# Shaping an antibody against a flagellin helix

The surface covered by the antibody is a helical stretch near the N-terminus of a flagellin C-terminal domain-containing protein from Poribacteria bacterium. Along it, charged arginine, lysine and glutamate side chains lie among asparagines, alanines, leucines and a tryptophan.

Target sequence: MISNANWRILEKTNRMLALNWEALKRARATEDKHTIKMAEMNYFQALQSVIVSTQNAVAQQTISTLSK

The binder is an antibody Fv, with its heavy and light chains each numbered sequentially.

Starting design: VH: QVQLVQSGAEVKKPGASVKVSCKASGYTFTEHEINWVRQAPGQGLEWMGWIEPFDGDTNYAQKVQGRVTMTADTSTSTAYMDLRSLRSDDTAVYYCARLPFLSDDDESDVWGQGTTVTVSS VL: DIVMTQTPLSLSVTPGQPASISCKSSQSLPKVFGYTHLYWYLQKPGQPPQLLIYKASNRASGVPDRFSGSGSGTDFTLKISRVEAEDVGIYYCMQSLEPPYTFGQGTKVEIK

Predicted complex (target, then binder):
């Protein structure tokens, strides 16, 4: 089972991802290439945080499964 | 049975500090963040920050940034909020709270009883 | 910061009548894991806040079914189908999508 601490981390990183997605949509509406590129980089940084927190949570779940 | 029990009322002078404690029981302290919320007399609720007891990570409202330190002692299941350089507009009831997250568990939201802090000369 | 705006700020309701409280956020509250991070609290006189509705529409344990929450995006509503004397107090909406977590101004509900 994924720990509550890891679920909390996952929720917080997913909130940041959602916020950066909304910012990317706003940036695209400006049609300014620089503004769009900056918002894309911010979005992918947030996505990387989700990936890391997911990997950590799964690693701890795998350890728990092996101990049964 | 999940409880947050706070320390008693405080009277302070401007420029002093206050440290409010929040003792948790009935759940695994490290599995939930602790939020601090205050309420000035006759006013609404104002979020001050949270602490993750698991790793000590914090997030503070900008209005109190630089004046507040939130800590957690996992050996005693107690969270602390230390507010420095007190001003008269810091007069409020201070609550600690465990706010809901992903869980559907009915016990995911718990508030302490509140701690009245009065700042007066 | 996401600003939460409640209307009305005060309600005087005859017992047994419905009440409705609106909460509007200054920007959209997108779903995260399928949930909207919008909450409703009741603060009775002399008490800490108590949770009524979590994730926009789910009743907390022990909350009577006369309370219901709805809405999405920027517009959210708390409804009380039949107001009772025990429902007196101040109602707050809160968002926890992004820090600083923010509350509405509160809606005071009284019995006439």
């Amino acid at each position: 089972m994924i720990s509550n601490a890891n679920w909390r981390i996952l929720e917080k990183t997913n909130r940041m991802l959602a916020l950066n997605w909304e910012a990317l949509k706003r940036a695209r509406a400006t049609e300014d290439k620089h503004t769009i590129k900056m918002a894309e980089m911010n979005y992918f940084q947030a996505l990387q945080s989700v990936i890391v927190s997911t990997q950590n949570a799964v690693a701890q779940q795998t350890i728990s499964t092996l101990s049964k | 049975q999940v409880q947050l029990v706070q320390s008693g009322a405080e009277v302070k002078k401007p420029g002093a500090s206050v440290k409010v404690s929040c003792k948790a029981s009935g759940y695994t302290f490290t599995e939930h963040e602790i939020n601090w919320v205050r309420q000035a007399p006759g006013q609404g609720l104002e979020w001050m920050g949270w602490i993750e007891p698991f790793d000590g990570d914090t997030n503070y409202a900008q209005k109190v940034q630089g004046r507040v330190t939130m800590t957690a002692d996992t050996s005693t299941s107690t969270a602390y909020m230390d507010l420095r350089s007190l001003r008269s507009d810091d007069t409020a009831v201070y609550y600690c709270a465990r706010l809901p997250f992903l869980s559907d568990d009915d016990e995911s939201d718990v508030w302490g009883q509140g701690t009245t802090v009065t700042v007066s000369s | 910061d996401i600003v939460m705006t409640q209307t009305p700020l005060s309600l005087s309701v005859t017992p047994g009548q419905p009440a409705s409280i609106s909460c509007k956020s200054s920007q959209s509250l997108p779903k995260v894991f399928g949930y909207t991070h919008l909450y409703w609290y009741l603060q009775k006189p002399g008490q800490p806040p108590q949770l009524l509705i979590y994730k926009a529409s789910n009743r907390a344990s022990g909350v009577p079914d006369r309370f219901s929450g709805s809405g999405s995006g920027t517009d959210f509503t708390l409804k009380i189908s039949r107001v009772e004397a025990e429902d007196v107090g101040i109602y707050y909406c809160m968002q926890s999508l992004e820090p600083p977590y923010t509350f509405g101004q509160g809606t005071k509900v009284e019995i006439k």

All structures and binding effects described here are computed estimates, untested by experiment.

At the start, heavy Glu33 and Glu52 meet the basic patch formed by target Arg8 and Lys12, while the third heavy loop, CDR-H3, reaches from target Asn4 to Glu11. The light chain continues along the helix, surrounding target Arg15 and extending to Leu19.

## Heavy E31D

Predicted binding strength for heavy E31D is higher than for the starting design. In CDR-H1, Glu31 lies against target Asn4 and hydrogen-bonds to it; aspartate keeps the contact but loses the bond in this model. A shorter side chain may cost less to hold still, although the contacts alone do not explain the gain. The replacement is carried forward.

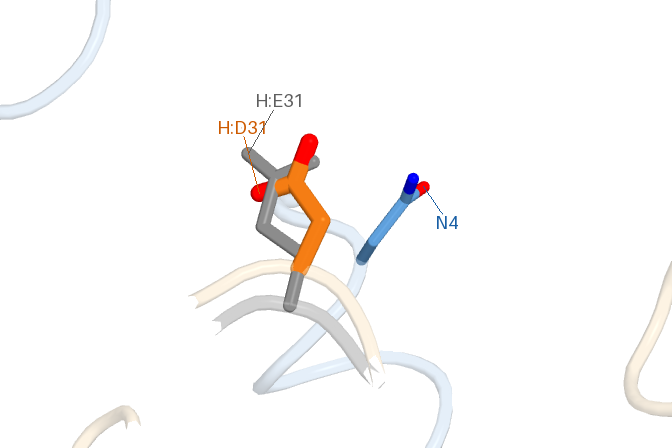
Heavy E31D beside target Asn4, with the old side chain gray, the new one orange and the target residue blue. Here and below, any dashes link polar atoms that lie close in one sampled model; the description keeps to bonds found in a majority of the models.

## Heavy E107D

With heavy E107D, binding is expected to stay level with the best design so far. Neither acid at this CDR-H3 position makes a lasting contact with the target, which probably makes its length unimportant. Light His37 stops packing against target Glu11, at no evident cost. The replacement is not kept.

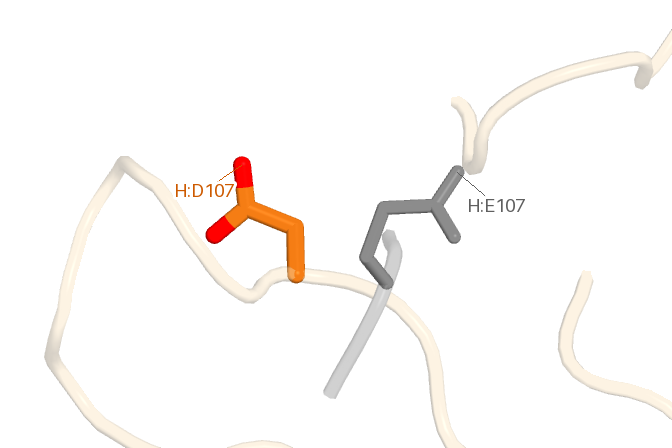
Heavy E107D, with the old binder laid onto the new pose and no target residue near enough to draw.

## Light S96A

The light S96A candidate is predicted to bind about as well as the best design so far. This CDR-L3 residue hydrogen-bonds to target Arg15 through its backbone, and alanine does the same, so the hydroxyl appears dispensable. With nothing gained, serine stays.

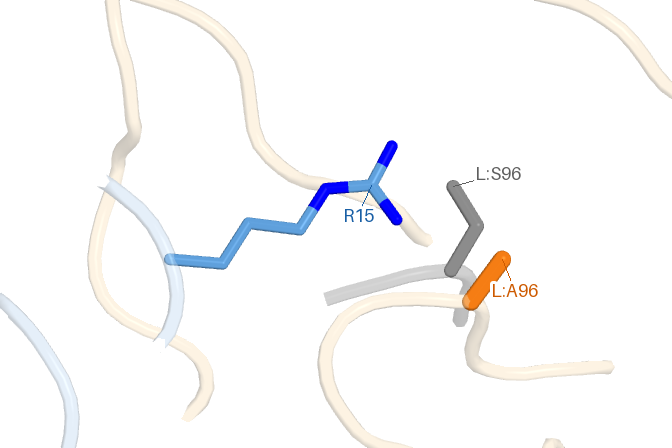
Light S96A beside target Arg15.

## Heavy E52D with light P30W, S96W and L97W

For heavy E52D with light P30W, S96W and L97W, the prediction is this: far weaker binding than the best design so far. Beforehand, heavy Glu52 forms salt bridges with target Arg8 and Lys12, and the light positions meet target Arg15, Ala18, Leu19 and Glu22. The candidate cannot be placed reliably and is dropped. Tryptophans may crowd the helix and aspartate may fall short of its partners, but these effects cannot be separated.

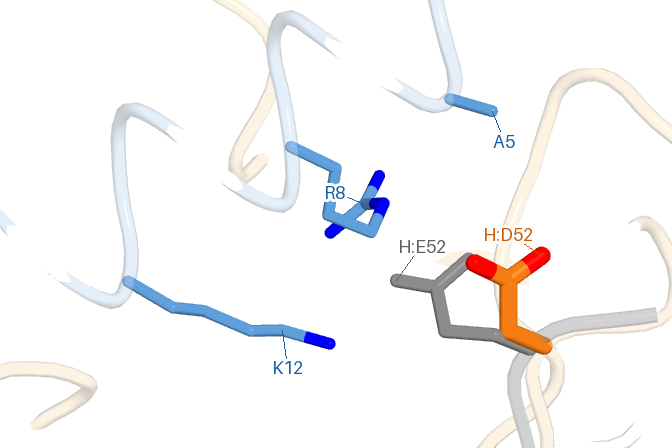
Heavy E52D laid onto the earlier design's pose, near target Ala5, Arg8 and Lys12.

## Heavy D31S, E52L and F101D with light S96R

Built from the best design so far, the candidate with heavy D31S, E52L and F101D and light S96R is predicted to be much the weaker binder. Its position on the target is uncertain. It removes an acidic partner of target Arg8 and Lys12, removes the ring lying against target Trp7 and Arg8, and adds positive charge at a position facing target Arg15. Any of these could contribute, and no replacement is kept.

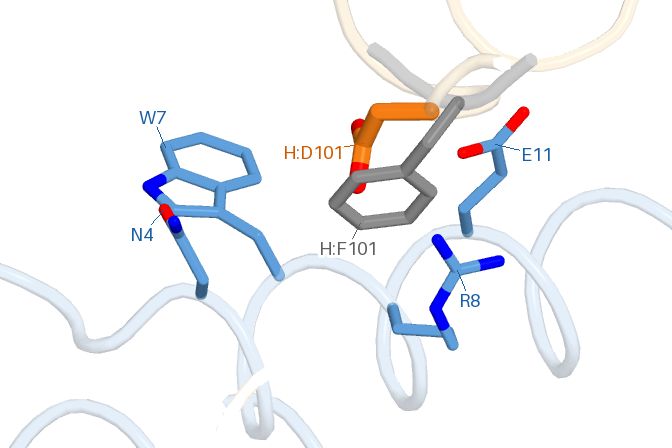
Heavy F101D laid onto the earlier design's pose, near target Asn4, Trp7, Arg8 and Glu11.

## Light L97G

Modeled binding strength for light L97G is far lower than for the best design so far. In CDR-L3, Leu97 rests against target Arg15 and Leu19; with glycine, no dependable arrangement emerges. Glycine both removes a nonpolar surface and loosens the backbone, so leucine probably supplies packing, loop shape or both. Leucine stays.

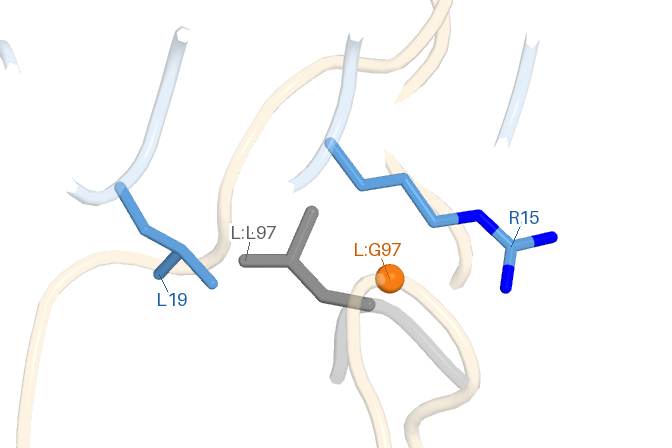
Light L97G laid onto the earlier design's pose, beside target Arg15 and Leu19.

## Heavy E52Q

With heavy E52Q, binding is expected to fall sharply relative to the best design so far. Glu52 in CDR-H2 pairs with target Arg8 and Lys12, whereas the glutamine candidate finds no convincing fit. Glutamine is nearly the same size as glutamate but neutral, which points to the negative charge as the important feature. Glutamate is retained.

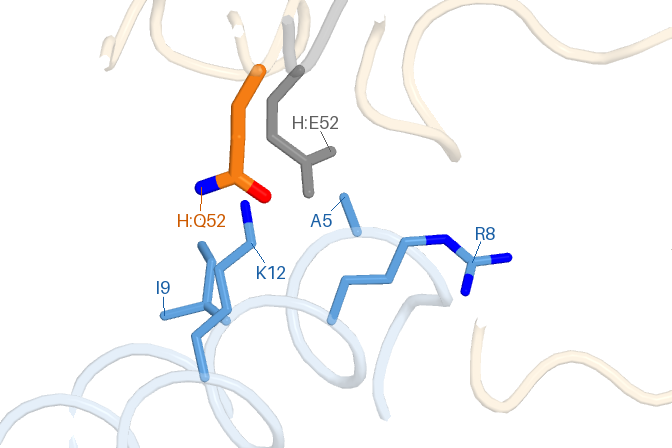
Heavy E52Q near target Ala5, Arg8, Ile9 and Lys12.

## Light H37S

The light H37S candidate is predicted to bind better than the best design so far. His37 in CDR-L1 touches target Glu11 and hydrogen-bonds to it, while serine makes no persistent contact. Heavy Phe101 also loses its packing against target Trp7.

These losses do not explain the gain. One possibility is that serine leaves more room around target Glu11 for CDR-H3, whose Ser103 hydrogen-bonds to it in this design. The replacement is carried forward alongside heavy E31D.

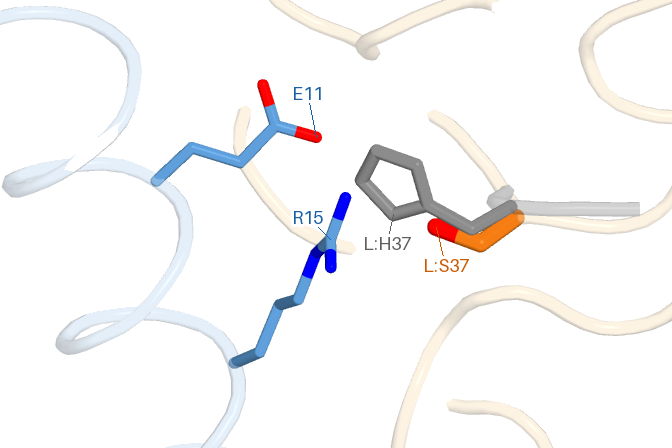
Light H37S near target Glu11 and Arg15.

## Heavy T30E and W50Q with light V32W and S96W

For heavy T30E and W50Q with light V32W and S96W, the computed outcome is much weaker binding than the best design so far. Previously, heavy Trp50 lies against target Lys12 and light Val32 against target Asn14 and Arg15, while the backbones of heavy Thr30 and light Ser96 bond to target Arg8 and Arg15, respectively. The candidate yields no trustworthy complex and is discarded. Lost aromatic packing and added light-chain bulk are both plausible causes.

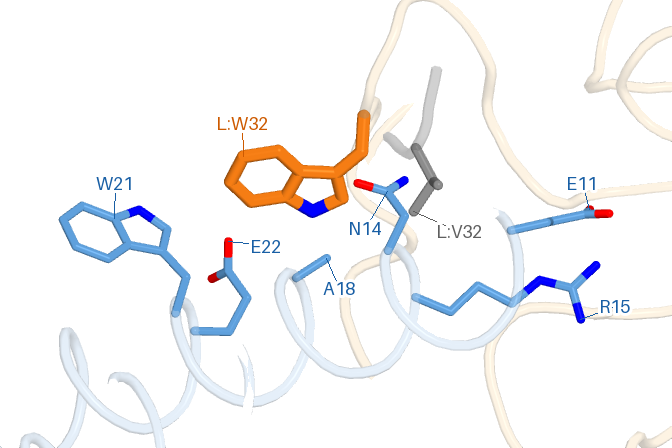
Light V32W among target Glu11, Asn14, Arg15, Ala18, Trp21 and Glu22.

## Heavy D31I, E52F and S103N with light P30L

Made from the best design so far, the candidate with heavy D31I, E52F and S103N and light P30L is modeled as by far the weaker binder. The antibody moves to another surface: heavy Ile31 meets target Met41, Asn42 and Gln45, and heavy Phe52 meets target His34, Lys37 and Met38. Heavy residue 103 gives up its bonds to target Glu11, and light Leu30 has no stable partner. Exchanging acids for hydrophobic residues may remove the preference for the basic patch. The candidate is set aside.

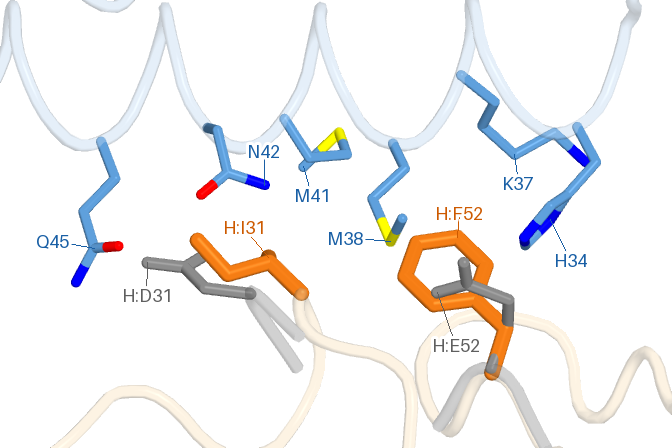
Heavy D31I and E52F, with the old binder laid onto the new pose, near target His34, Lys37, Met38, Met41, Asn42 and Gln45.

## Heavy F101Y and E107D with light S28K and Y35H

Predicted binding strength for heavy F101Y and E107D with light S28K and Y35H is higher than for the best design so far. Where light Ser28 only grazes target Glu22, lysine reaches it and forms a salt bridge, despite the like charge of target Lys25 nearby. Heavy Tyr101 keeps the ring's contacts with target Arg8 and Glu11 but not Lys12. Heavy 107 and light 35 remain without steady partners.

The surrounding charges also regroup. Heavy Asp104 takes over the salt bridge to target Arg8 from heavy Glu52, which now packs against target Lys12, and heavy Glu33 loses its bridge to that lysine. The new pairings could explain the gain, but no single replacement can be credited. All four are carried forward.

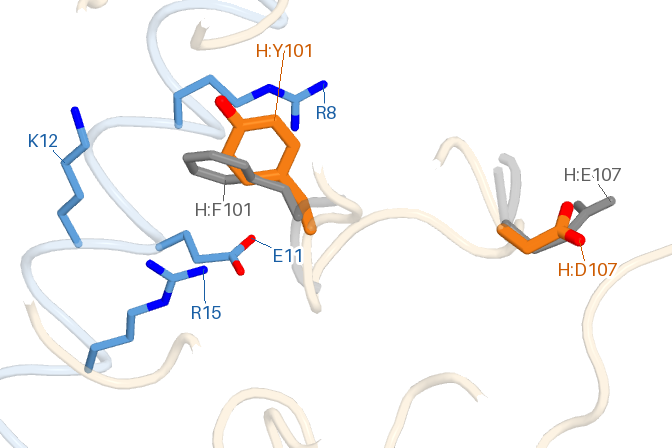
Heavy F101Y and E107D with target Arg8, Glu11, Lys12 and Arg15.

## Heavy L102S

With heavy L102S, binding is expected to drop far below that of the best design so far. The backbone hydrogen bond to target Glu11 survives, but leucine's packing against that residue gives way to a side-chain hydrogen bond. Heavy Asp104 loses its bridge to target Arg8 as the earlier pairings of heavy Glu33 and Glu52 return. An added polar bond apparently cannot make up for the nonpolar bulk, so leucine stays.

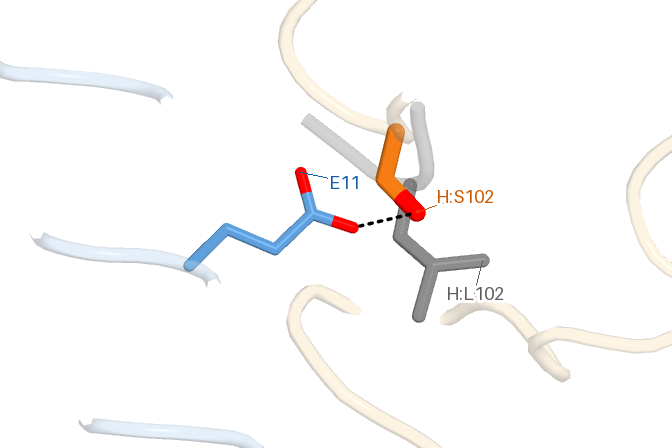
Heavy L102S beside target Glu11.

## Heavy D31Y and Y101D with light Q27D and L97S

The candidate with heavy D31Y and Y101D and light Q27D and L97S is predicted to bind far worse than the best design so far. It has no well-defined placement and is not kept. Light Gln27 only skims the target, but heavy Asp31 bonds to target Asn4 and Arg8, and heavy Tyr101 and light Leu97 both supply packing. Losing that leucine echoes light L97G, though the other replacements may share the blame.

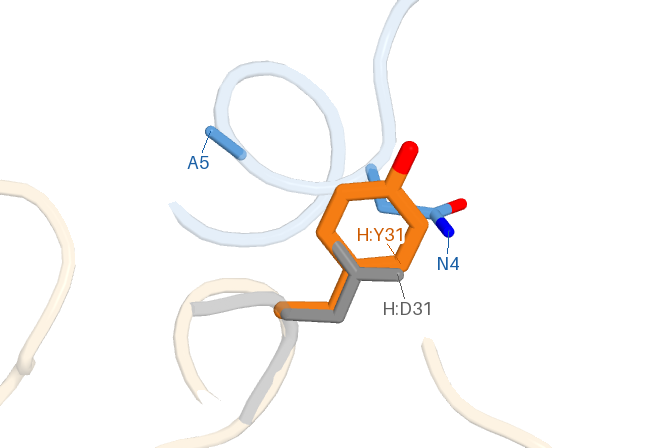
Heavy D31Y laid onto the earlier design's pose, beside target Asn4 and Ala5.

## Heavy H32Y, F54Y and Y101F with light P30L

For heavy H32Y, F54Y and Y101F with light P30L, the prediction is much poorer binding than the best design so far. Yet new contacts appear: heavy Tyr32 settles against target Arg8, heavy Tyr54 reaches target Ile9 and Gln60, heavy Phe101 regains target Lys12, and light Leu30 adds target Leu19. Meanwhile, light Lys28 loses its packing and salt bridge with target Glu22. Removing the nearby proline may reshape CDR-L1, although that effect is not isolated. The replacements are dropped.

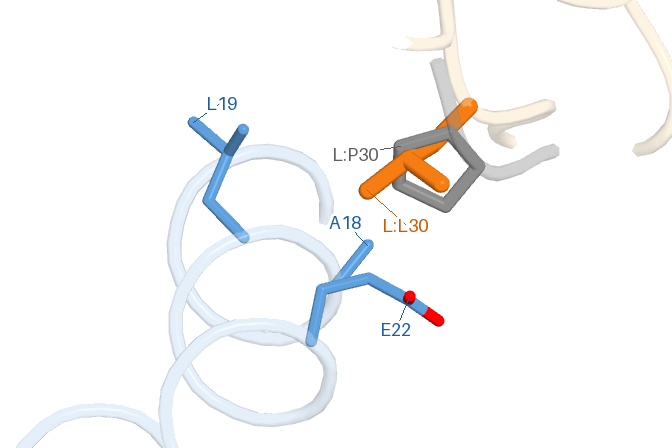
Light P30L beside target Ala18, Leu19 and Glu22.

## Heavy Y101H

Derived from the best design so far, the heavy Y101H candidate is predicted to be the weaker binder. Histidine still lies against target Arg8 but no longer against Glu11, and heavy Glu52 loses its packing on target Lys12. Gains elsewhere, including light Phe33 against target Trp7 and Leu10, seem not to compensate. The larger ring probably spans this site better, and tyrosine stays.

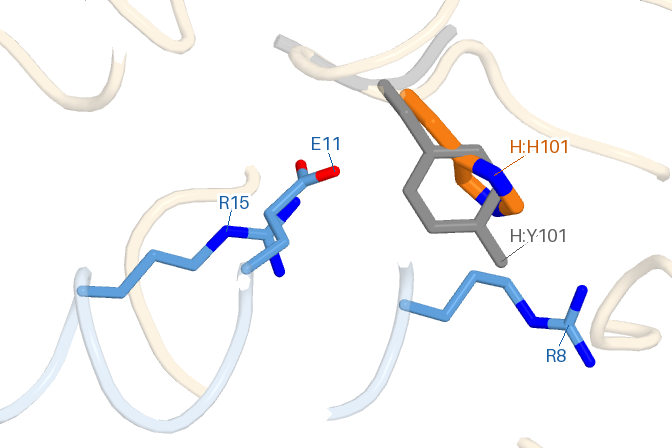
Heavy Y101H near target Arg8, Glu11 and Arg15.

## Heavy E31D, F101Y and E107D with light S28K, Y35H and H37S

The best design overall carries these six replacements. It is predicted to bind far better than the starting design, with moderate confidence in the modeled interface.

Final design: VH: QVQLVQSGAEVKKPGASVKVSCKASGYTFTDHEINWVRQAPGQGLEWMGWIEPFDGDTNYAQKVQGRVTMTADTSTSTAYMDLRSLRSDDTAVYYCARLPYLSDDDDSDVWGQGTTVTVSS VL: DIVMTQTPLSLSVTPGQPASISCKSSQKLPKVFGHTSLYWYLQKPGQPPQLLIYKASNRASGVPDRFSGSGSGTDFTLKISRVEAEDVGIYYCMQSLEPPYTFGQGTKVEIK

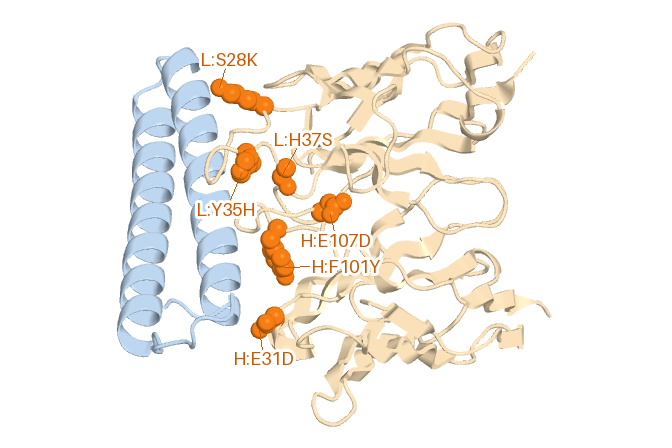
The whole final complex, with the target pale blue, the binder pale orange and side chains that differ from the start as orange spheres.

## What this target wants from a binder

Around target Arg8 and Lys12, the predictions favor acids, most clearly heavy Glu52, accompanied by heavy Asp104 and, beside target Asn4, the short heavy Asp31. They also favor substantial packing groups: a six-membered aromatic ring at heavy 101 across target Arg8 and Glu11, leucine at heavy 102 against target Glu11, and leucine at light 97 against target Arg15 and Leu19.

Elsewhere in the light chain, the models prefer serine to histidine at 37 and accept serine or alanine at 96, where the backbone holds target Arg15. Light Lys28 opposite target Glu22, with light Pro30 nearby, is supported only by combined replacements.

The predictions argue against neutralizing heavy Glu52, trimming either leucine or shrinking the heavy 101 ring, and less directly against loading the light loops with tryptophan. They favor preserving charge pairing and close packing over simply adding contacts or hydrogen bonds.